User: The target is a DUF1858 domain-containing protein from Planctomycetia, and the binder is an antibody Fv.

Target: MVCDEDHSIPDWILEHPETMPVFEELGFDVTCGGRYLRYVALQNGHQIDDVMRKLETAISKRRTSTENSDTLSSND

Starting design: VH: EVQLVESGGGLVQPKGSLKLSCATSGFTFSDYAMHWVRQAPGKDLEWVARIDIKASGYATYYAASVKDRITISRDDSQSMLYLEMNSLRSEDTAMYYCVRETKKLRPNALDFWGQGTTLTVSS VL: EIQMTQTTSSLSASLGDRVTISCRASQDIYNYLNWYQQQPDGAVKLLIYYTNRLHSGVPSRFSGSGSGTDYSLTITNLEQEDIATYFCQQNFDYELTFGGGTKLEIK

A model of the two together, with the target as the first chain:
Amino acid sequence: MVCDEDHSIPDWILEHPETMPVFEELGFDVTCGGRYLRYVALQNGHQIDDVMRKLETAISKRRTSTENSDTLSSND
Amino acid sequence: EVQLVESGGGLVQPKGSLKLSCATSGFTFSDYAMHWVRQAPGKDLEWVARIDIKASGYATYYAASVKDRITISRDDSQSMLYLEMNSLRSEDTAMYYCVRETKKLRPNALDFWGQGTTLTVSS
Amino acid sequence: EIQMTQTTSSLSASLGDRVTISCRASQDIYNYLNWYQQQPDGAVKLLIYYTNRLHSGVPSRFSGSGSGTDYSLTITNLEQEDIATYFCQQNFDYELTFGGGTKLEIK
């Protein structure tokens, strides 16, 4: 499932566990599935585009780290 | 062919209790968050409660006006939604709708509504 | 909670007319605004979600617009079947709220 600003923070974490630390760093409530990410960002004084970039960066870093680990294992 | 059929309404005395049911068919019930919405005679629609899917821990949400008196629940194996109401008051008199929240449409909306069941709290 | 106001409670129009139904939120709801049609017998169906997205099976003569606190539903080329009450509803917050409805009659 592709997550966007119209998904809850629990949905984001379920799909992309690596996003949990981003939400914690931002001080966002990670437990409420009844509110979209856009709502939570606004309540915490963050621009949704900036939050989205941070989340996408965390997803990209995990993918790159996983690929490097798999590549090193394969080279053995 | 999506169907939502509410039942269990009727006449109840003040401070009494009642449990409404909604039998669903024509879709994979366990994939959808579900709601109860009510409408008092001649009044506005009022959202009552939401229950999420299993993957989201069956999280529940209530309108402030009914919190602590009402419990929403679901049985995915029987495709049933429930609303248990306690300490009933005259302002709980209304038509109660079982309502499906969209899964694929984002942002979500309420795409299927039952025909409703009437609760009357006697005075 | 977020209050939704439809100041026009009833509206009369002729077949073929264009009507606009207004809805105002007590705060910015960032386009999280849906429109529903309630038939005289009480049956309710979704028309528009997220301000301007037409739900499947809804005629293209229905459209939605707005932003911030001010939203509207437009019906063009009015038909007899459009006799209904129209409700707006916000879902910016989990405590959903509905407008008071606008009853449309065909004269």

What is the site like?

Expert: It centers on a target loop containing G33, G34, R35 and Y36, followed by a helix carrying R38, Y39 and L42, with the acidic D6 nearby. All structures and binding outcomes here are computed predictions, and none comes from an assay. Binder residues are marked HC for heavy chain or LC for light chain, and unmarked residues are the target's. Numbering runs sequentially along each chain.

User: Hypothetically, would HC R106->E with HC P107->D make binding worse or better?

Expert: Worse than the starting design, by prediction. In CDR-H3, HC R106 hydrogen-bonds to the backbone of D6 and rests against H7, while HC P107 lies against D6 and Y36. The variant has no reliable pose. Placing acidic side chains beside D6 plausibly causes repulsion, though the changes cannot be judged separately.

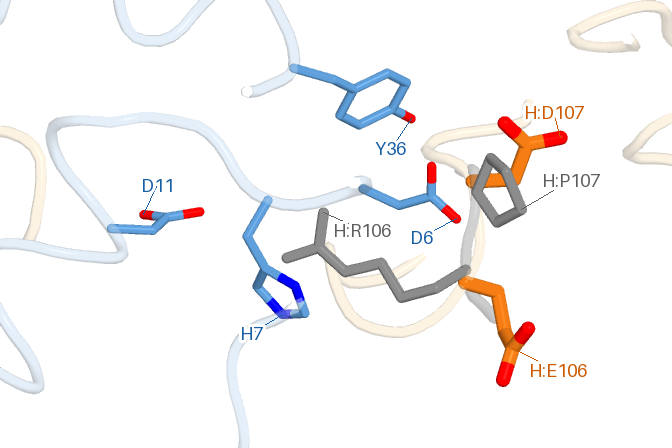
HC R106->E and HC P107->D are overlaid on the earlier pose near D6, H7, D11 and Y36, with old side chains gray, new ones orange and target residues blue. In every panel, a dashed line is a polar contact in that particular model; the text goes by what most predictions agree on, which may be fewer bonds.

User: Would the LC Y32->K variant bind less well than the incumbent, the best design so far?

Expert: Yes, it is predicted to bind less well. LC Y32, in CDR-L1, hydrogen-bonds to D6 and R38 and packs against Y36 and R38. The lysine design cannot be placed with confidence. Lysine could pair with D6, but it lacks the ring and may repel R38.

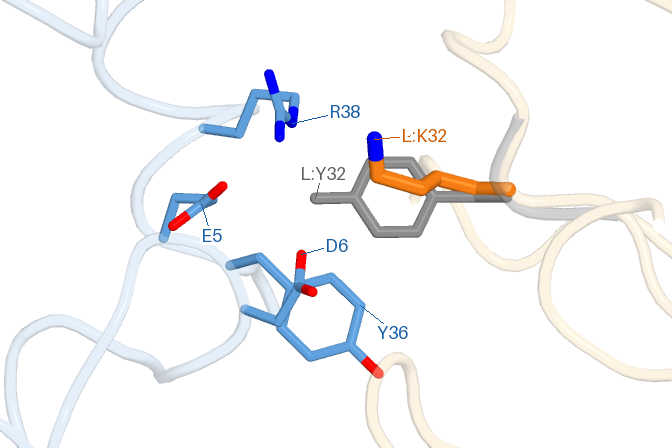
LC Y32->K is overlaid on the earlier pose beside target E5, D6, Y36 and R38.

User: True or false: LC F92->M with LC D93->K strengthens binding.

Expert: False; predicted binding gets weaker. In CDR-L3, LC F92 sits against Y39 and L42, while LC D93 forms a salt bridge with R35 and both touches and hydrogen-bonds to Y39. The new contacts are uncertain. Reversing the charge beside R35 is a likely cost, and losing the aromatic ring may add to it.

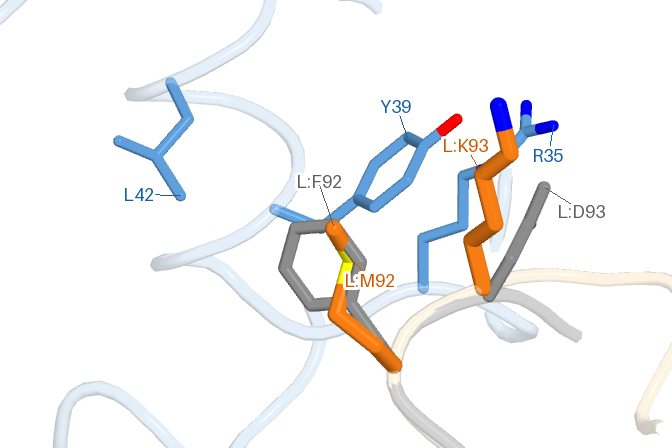
LC F92->M and LC D93->K are overlaid on the earlier pose near target R35, Y39 and L42.

User: Quick question: does HC P107->L with LC F92->Y improve binding?

Expert: No, it is expected to bind worse, and no dependable pose emerges. The proline against D6 and Y36 may help hold CDR-H3 in shape, which leucine would do less well. Tyrosine keeps the ring facing Y39 and L42 but adds a polar hydroxyl. Either change could be responsible.

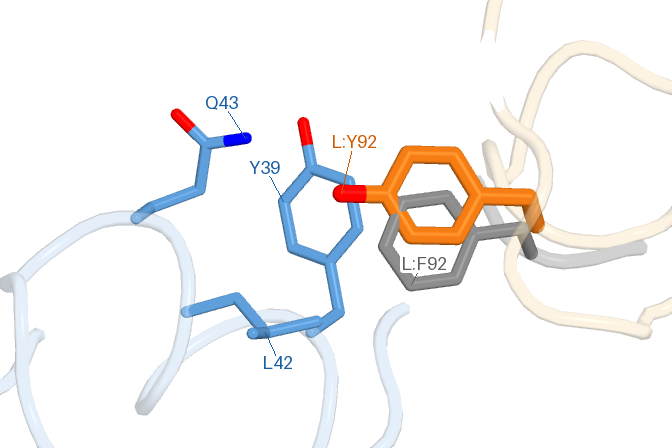
LC F92->Y is overlaid on the earlier pose beside target Y39, L42 and Q43.

User: Before I put HC P107->L with LC N91->S on the order sheet, does the pair hurt binding?

Expert: Yes, modelled binding suffers. LC N91, in CDR-L3, only grazes Y36, whereas HC P107 packs against it and D6. The variant's placement is unresolved. Every design replacing this proline has fared worse, which suggests it matters, but each carries another change too.

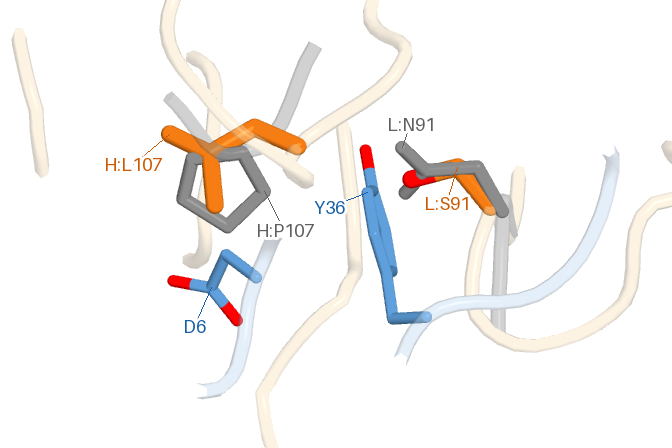
HC P107->L and LC N91->S are overlaid on the earlier pose near target D6 and Y36.

User: Will HC N108->Y with LC F92->L let the binder engage more strongly?

Expert: No, less strongly, according to the prediction. HC N108, in CDR-H3, hydrogen-bonds to Y36 through both backbone and side chain. Without a trustworthy new pose, I can only infer that tyrosine may crowd this spot, or that leucine covers Y39 and L42 less well than phenylalanine.

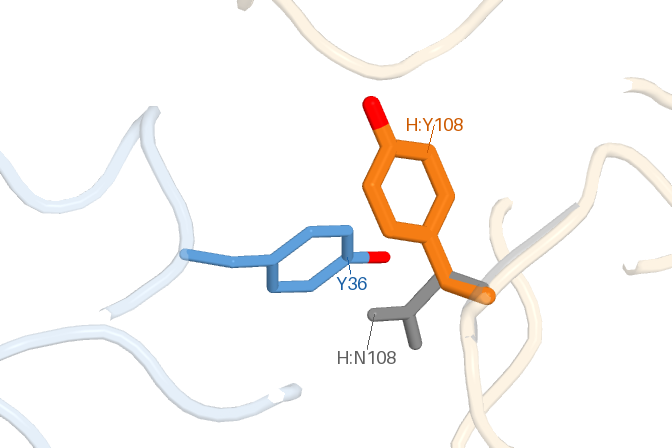
HC N108->Y is overlaid on the earlier pose next to target Y36.

User: Hypothetically, would HC A55->V make binding worse or better?

Expert: Worse, as computed. HC A55, in CDR-H2, just brushes L14, and the valine design has no clear pose. The branched side chain might fit the loop poorly, but so slight a contact does not explain the result.

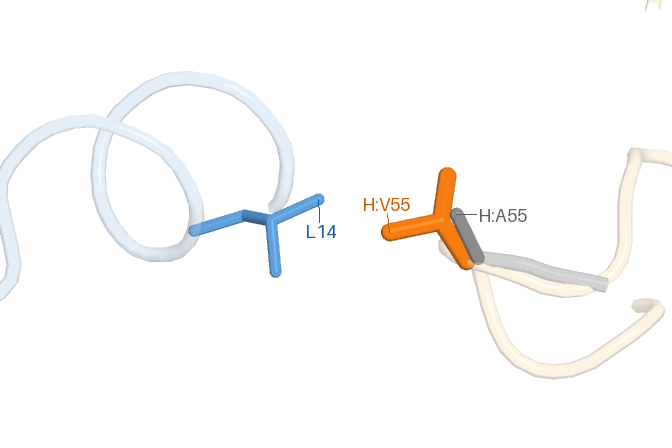
HC A55->V is overlaid on the earlier pose next to target L14.

User: Would HC R106->L bind less well than the incumbent?

Expert: Yes, predicted binding is weaker. The new arrangement is uncertain, but leucine's side chain cannot replace the arginine's hydrogen bond to the D6 backbone. Together with the earlier glutamate design, this suggests that a positive hydrogen-bond donor suits this acidic part of the target.

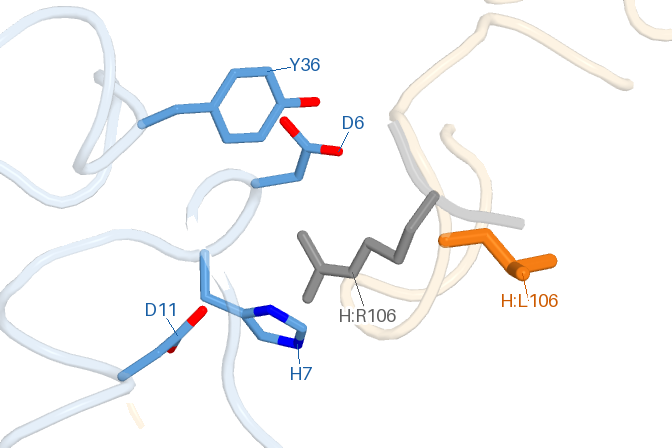
HC R106->L is overlaid on the earlier pose near target D6, H7, D11 and Y36.

User: True or false: HC N108->S strengthens binding.

Expert: False; binding is predicted to weaken, with no convincing pose. Serine could in principle keep the backbone hydrogen bond to Y36, but its shorter side chain may not reach far enough to contact that residue as asparagine does.

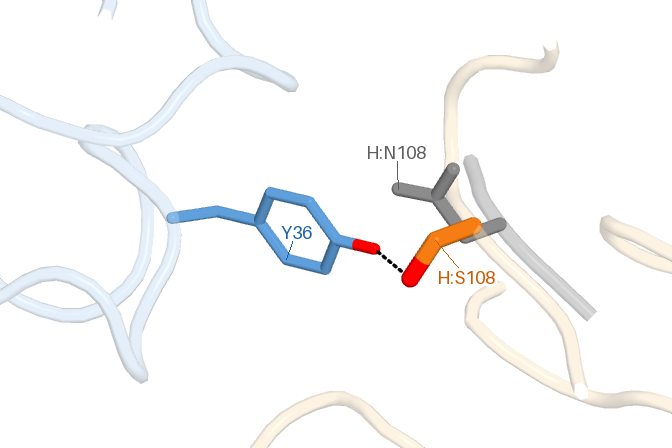
HC N108->S is shown with target Y36.

User: Quick question: does LC D93->Q improve binding?

Expert: No, computed binding is worse. Glutamine might still hydrogen-bond to Y39, but it is longer and has no charge to pair with R35. Its actual contacts are unresolved, so a preference for a short acid here is an inference.

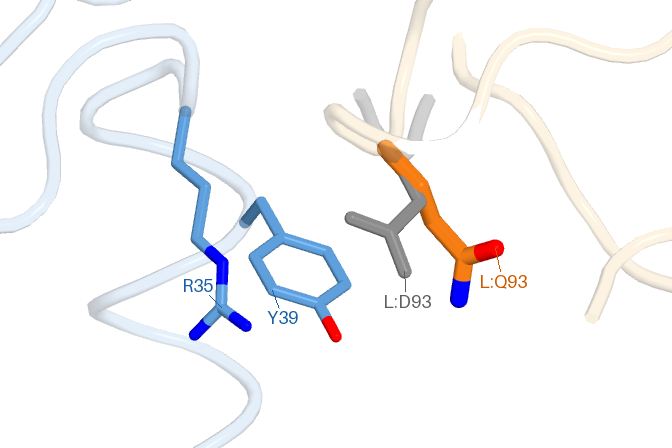
LC D93->Q is shown with target R35 and Y39.

User: Before I order LC Y50->N, does it hurt binding?

Expert: No, it is predicted to help, and this design becomes the incumbent. LC Y50, in CDR-L2, only skims R38, and the asparagine makes no consistent target contact. Elsewhere, LC N91 gains a hydrogen bond to Y36. The benefit seems indirect: removing a bulky ring may let neighboring residues settle against the target.

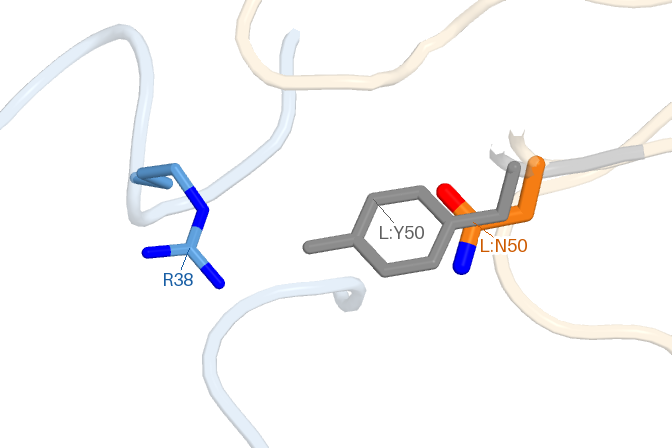
LC Y50->N is shown with target R38.

User: Will HC R50->T with LC Y32->I let the binder engage more strongly?

Expert: No, far less strongly than the incumbent, by prediction. HC R50, in CDR-H2, lightly touches G33 and G34, while LC Y32 lies against D6, Y36 and R38 and hydrogen-bonds to D6 and R38. The variant has no reliable pose. Isoleucine offers neither ring nor hydroxyl, a plausible cost, though the HC change may contribute.

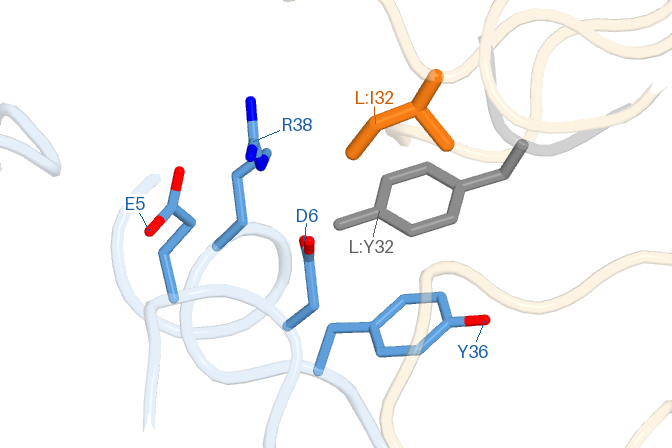
LC Y32->I is shown with target E5, D6, Y36 and R38.

User: Hypothetically, would LC Y32->D make binding worse or better?

Expert: Far worse, as modelled, and its placement is uncertain. Aspartate might attract R38, but it could repel D6 and cannot span the surface that tyrosine covers. With lysine also unfavorable, the position appears to need tyrosine's shape and hydrogen bonding more than either charge.

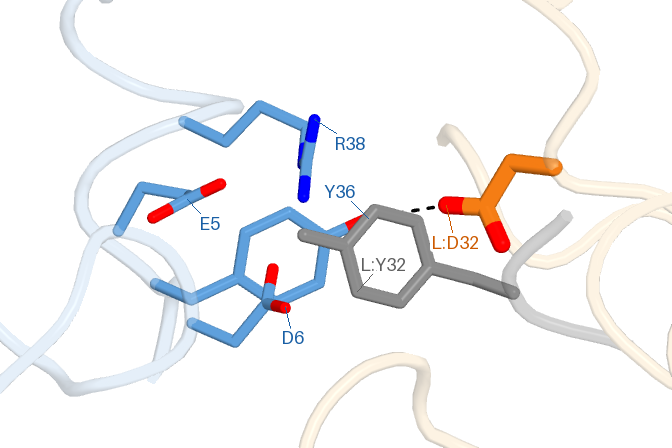
LC Y32->D is shown with target E5, D6, Y36 and R38.

User: True or false: HC D52->R with LC D93->I strengthens binding.

Expert: False; predicted binding gets much weaker, with no dependable pose. HC D52, in CDR-H2, only grazes G33. Isoleucine at LC 93 can form neither the salt bridge to R35 nor the side-chain hydrogen bond to Y39. Both changes also make the binder more positive near the loop carrying R35, so both may hurt.

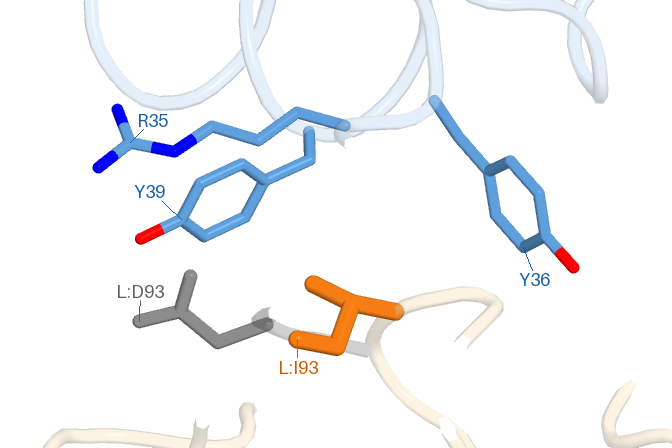
LC D93->I is shown with target R35, Y36 and Y39.

User: Quick question: does HC S56->W with HC N108->I improve binding?

Expert: Yes, predicted binding goes up, and both join LC Y50->N in the incumbent. In CDR-H2, HC S56 hardly reaches D11, whereas tryptophan spreads over P10, I13, V30 and T31, a largely nonpolar patch. HC I108 gives up the side-chain hydrogen bond to Y36, keeps the backbone one and packs against R35 and Y36.

The pose also shifts. HC R50 now rests on G33 and hydrogen-bonds to its backbone, though it approaches the like charge of R35. HC Y61 loses its hold on G34, and HC R106 leaves H7. Added nonpolar packing probably outweighs these costs, but neither change can be credited alone.

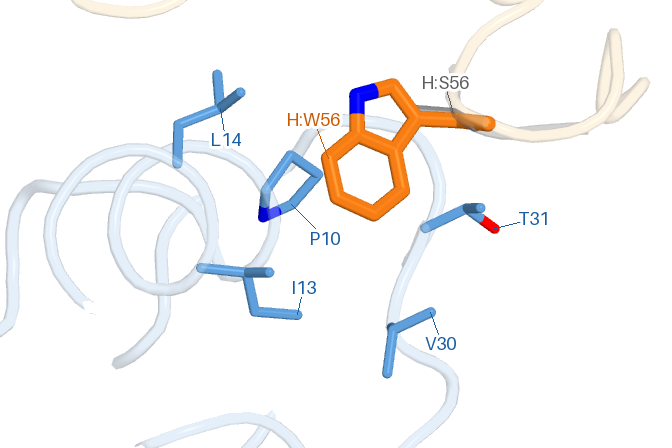
HC S56->W is shown near target P10, I13, L14, V30 and T31, with the old binder overlaid on the new pose.

User: Would LC N91->E bind less well than the incumbent?

Expert: Yes, far less well, by prediction. In the incumbent, LC N91 hydrogen-bonds to R35. Glutamate reaches R35 through its own backbone instead, and it touches and hydrogen-bonds to Y36. HC R106 gains contact with H7 and a salt bridge to D11, and HC P107 meets D6. Meanwhile HC R50 loses its packing on G33 and moves away from R35, and HC W56 loses V30.

These contacts do not explain so large a drop. One possibility is the cost of burying a charged group.

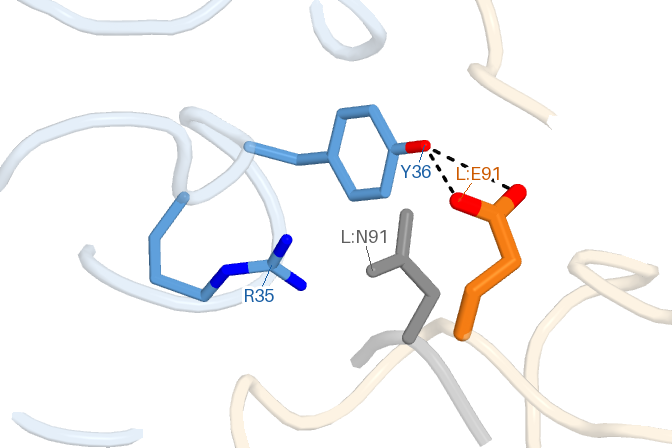
LC N91->E is shown with target R35 and Y36.

User: Before I put LC Y94->Q on the order sheet, does it hurt binding?

Expert: No, it is expected to help, and the change is kept. LC Y94, in CDR-L3, leans on R35, while glutamine lies against G33 and Y39. HC R50 loses its hydrogen bond to the G33 backbone but is no longer close to R35, and HC W56 loses V30. The slimmer, flexible side chain may allow a fit with less repulsion between the arginines.

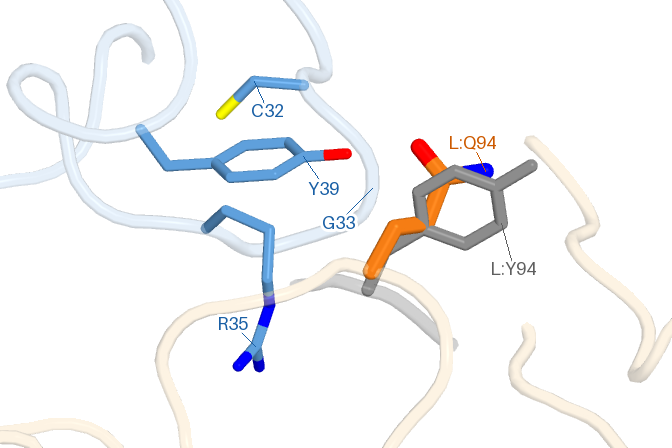
LC Y94->Q is shown with target C32, G33, R35 and Y39.

User: Which design is best overall?

Expert: The one carrying HC S56->W, HC N108->I, LC Y50->N and LC Y94->Q. It is predicted to bind far better than the start, with moderate confidence in its modelled interface.

Final design: VH: EVQLVESGGGLVQPKGSLKLSCATSGFTFSDYAMHWVRQAPGKDLEWVARIDIKAWGYATYYAASVKDRITISRDDSQSMLYLEMNSLRSEDTAMYYCVRETKKLRPIALDFWGQGTTLTVSS VL: EIQMTQTTSSLSASLGDRVTISCRASQDIYNYLNWYQQQPDGAVKLLIYNTNRLHSGVPSRFSGSGSGTDYSLTITNLEQEDIATYFCQQNFDQELTFGGGTKLEIK

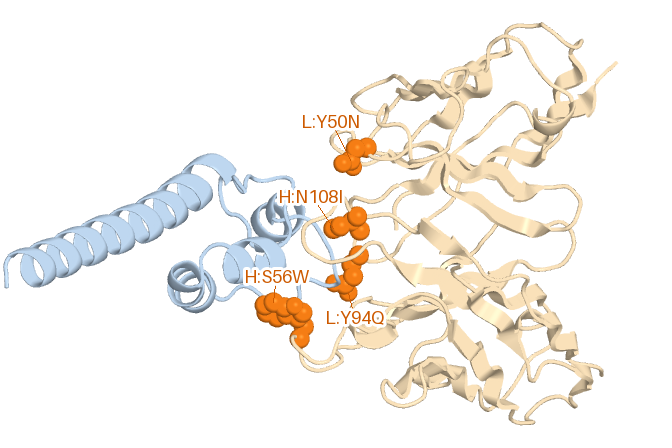
The whole final complex shows the target in pale blue and the binder in pale orange, with side chains that differ from the start as orange spheres.

User: What does this target want from a binder?

Expert: The predictions favor aromatic and hydrogen-bonding side chains around the stretch from R35 to L42. LC Y32 bridges D6, Y36 and R38, LC Y30 covers R38 and L42, and LC F92 covers Y39 and L42. Neutral LC N91 hydrogen-bonds to R35, and flexible LC Q94 fits against G33 and Y39. Aspartate is favored at LC 93, where it bonds to Y39, although its salt bridge to R35 is absent from the final model.

On the heavy chain, they favor the nonpolar pair of HC W56, against P10 and I13, and HC I108, against R35 and Y36. HC R50, HC A59 and HC Y61 hold the loop from D29 to G33, while HC K104 and HC L105 cover the helix around L14.

They disfavor replacing LC Y32 or LC D93, putting glutamate at LC 91, shrinking HC 108 to serine and placing valine at HC 55. HC R106 and HC P107 also look worth keeping, though neither is a main contact in the final pose and the proline's evidence comes only from paired changes. At LC 50, they favor a smaller polar side chain over a ring that scarcely reaches the target.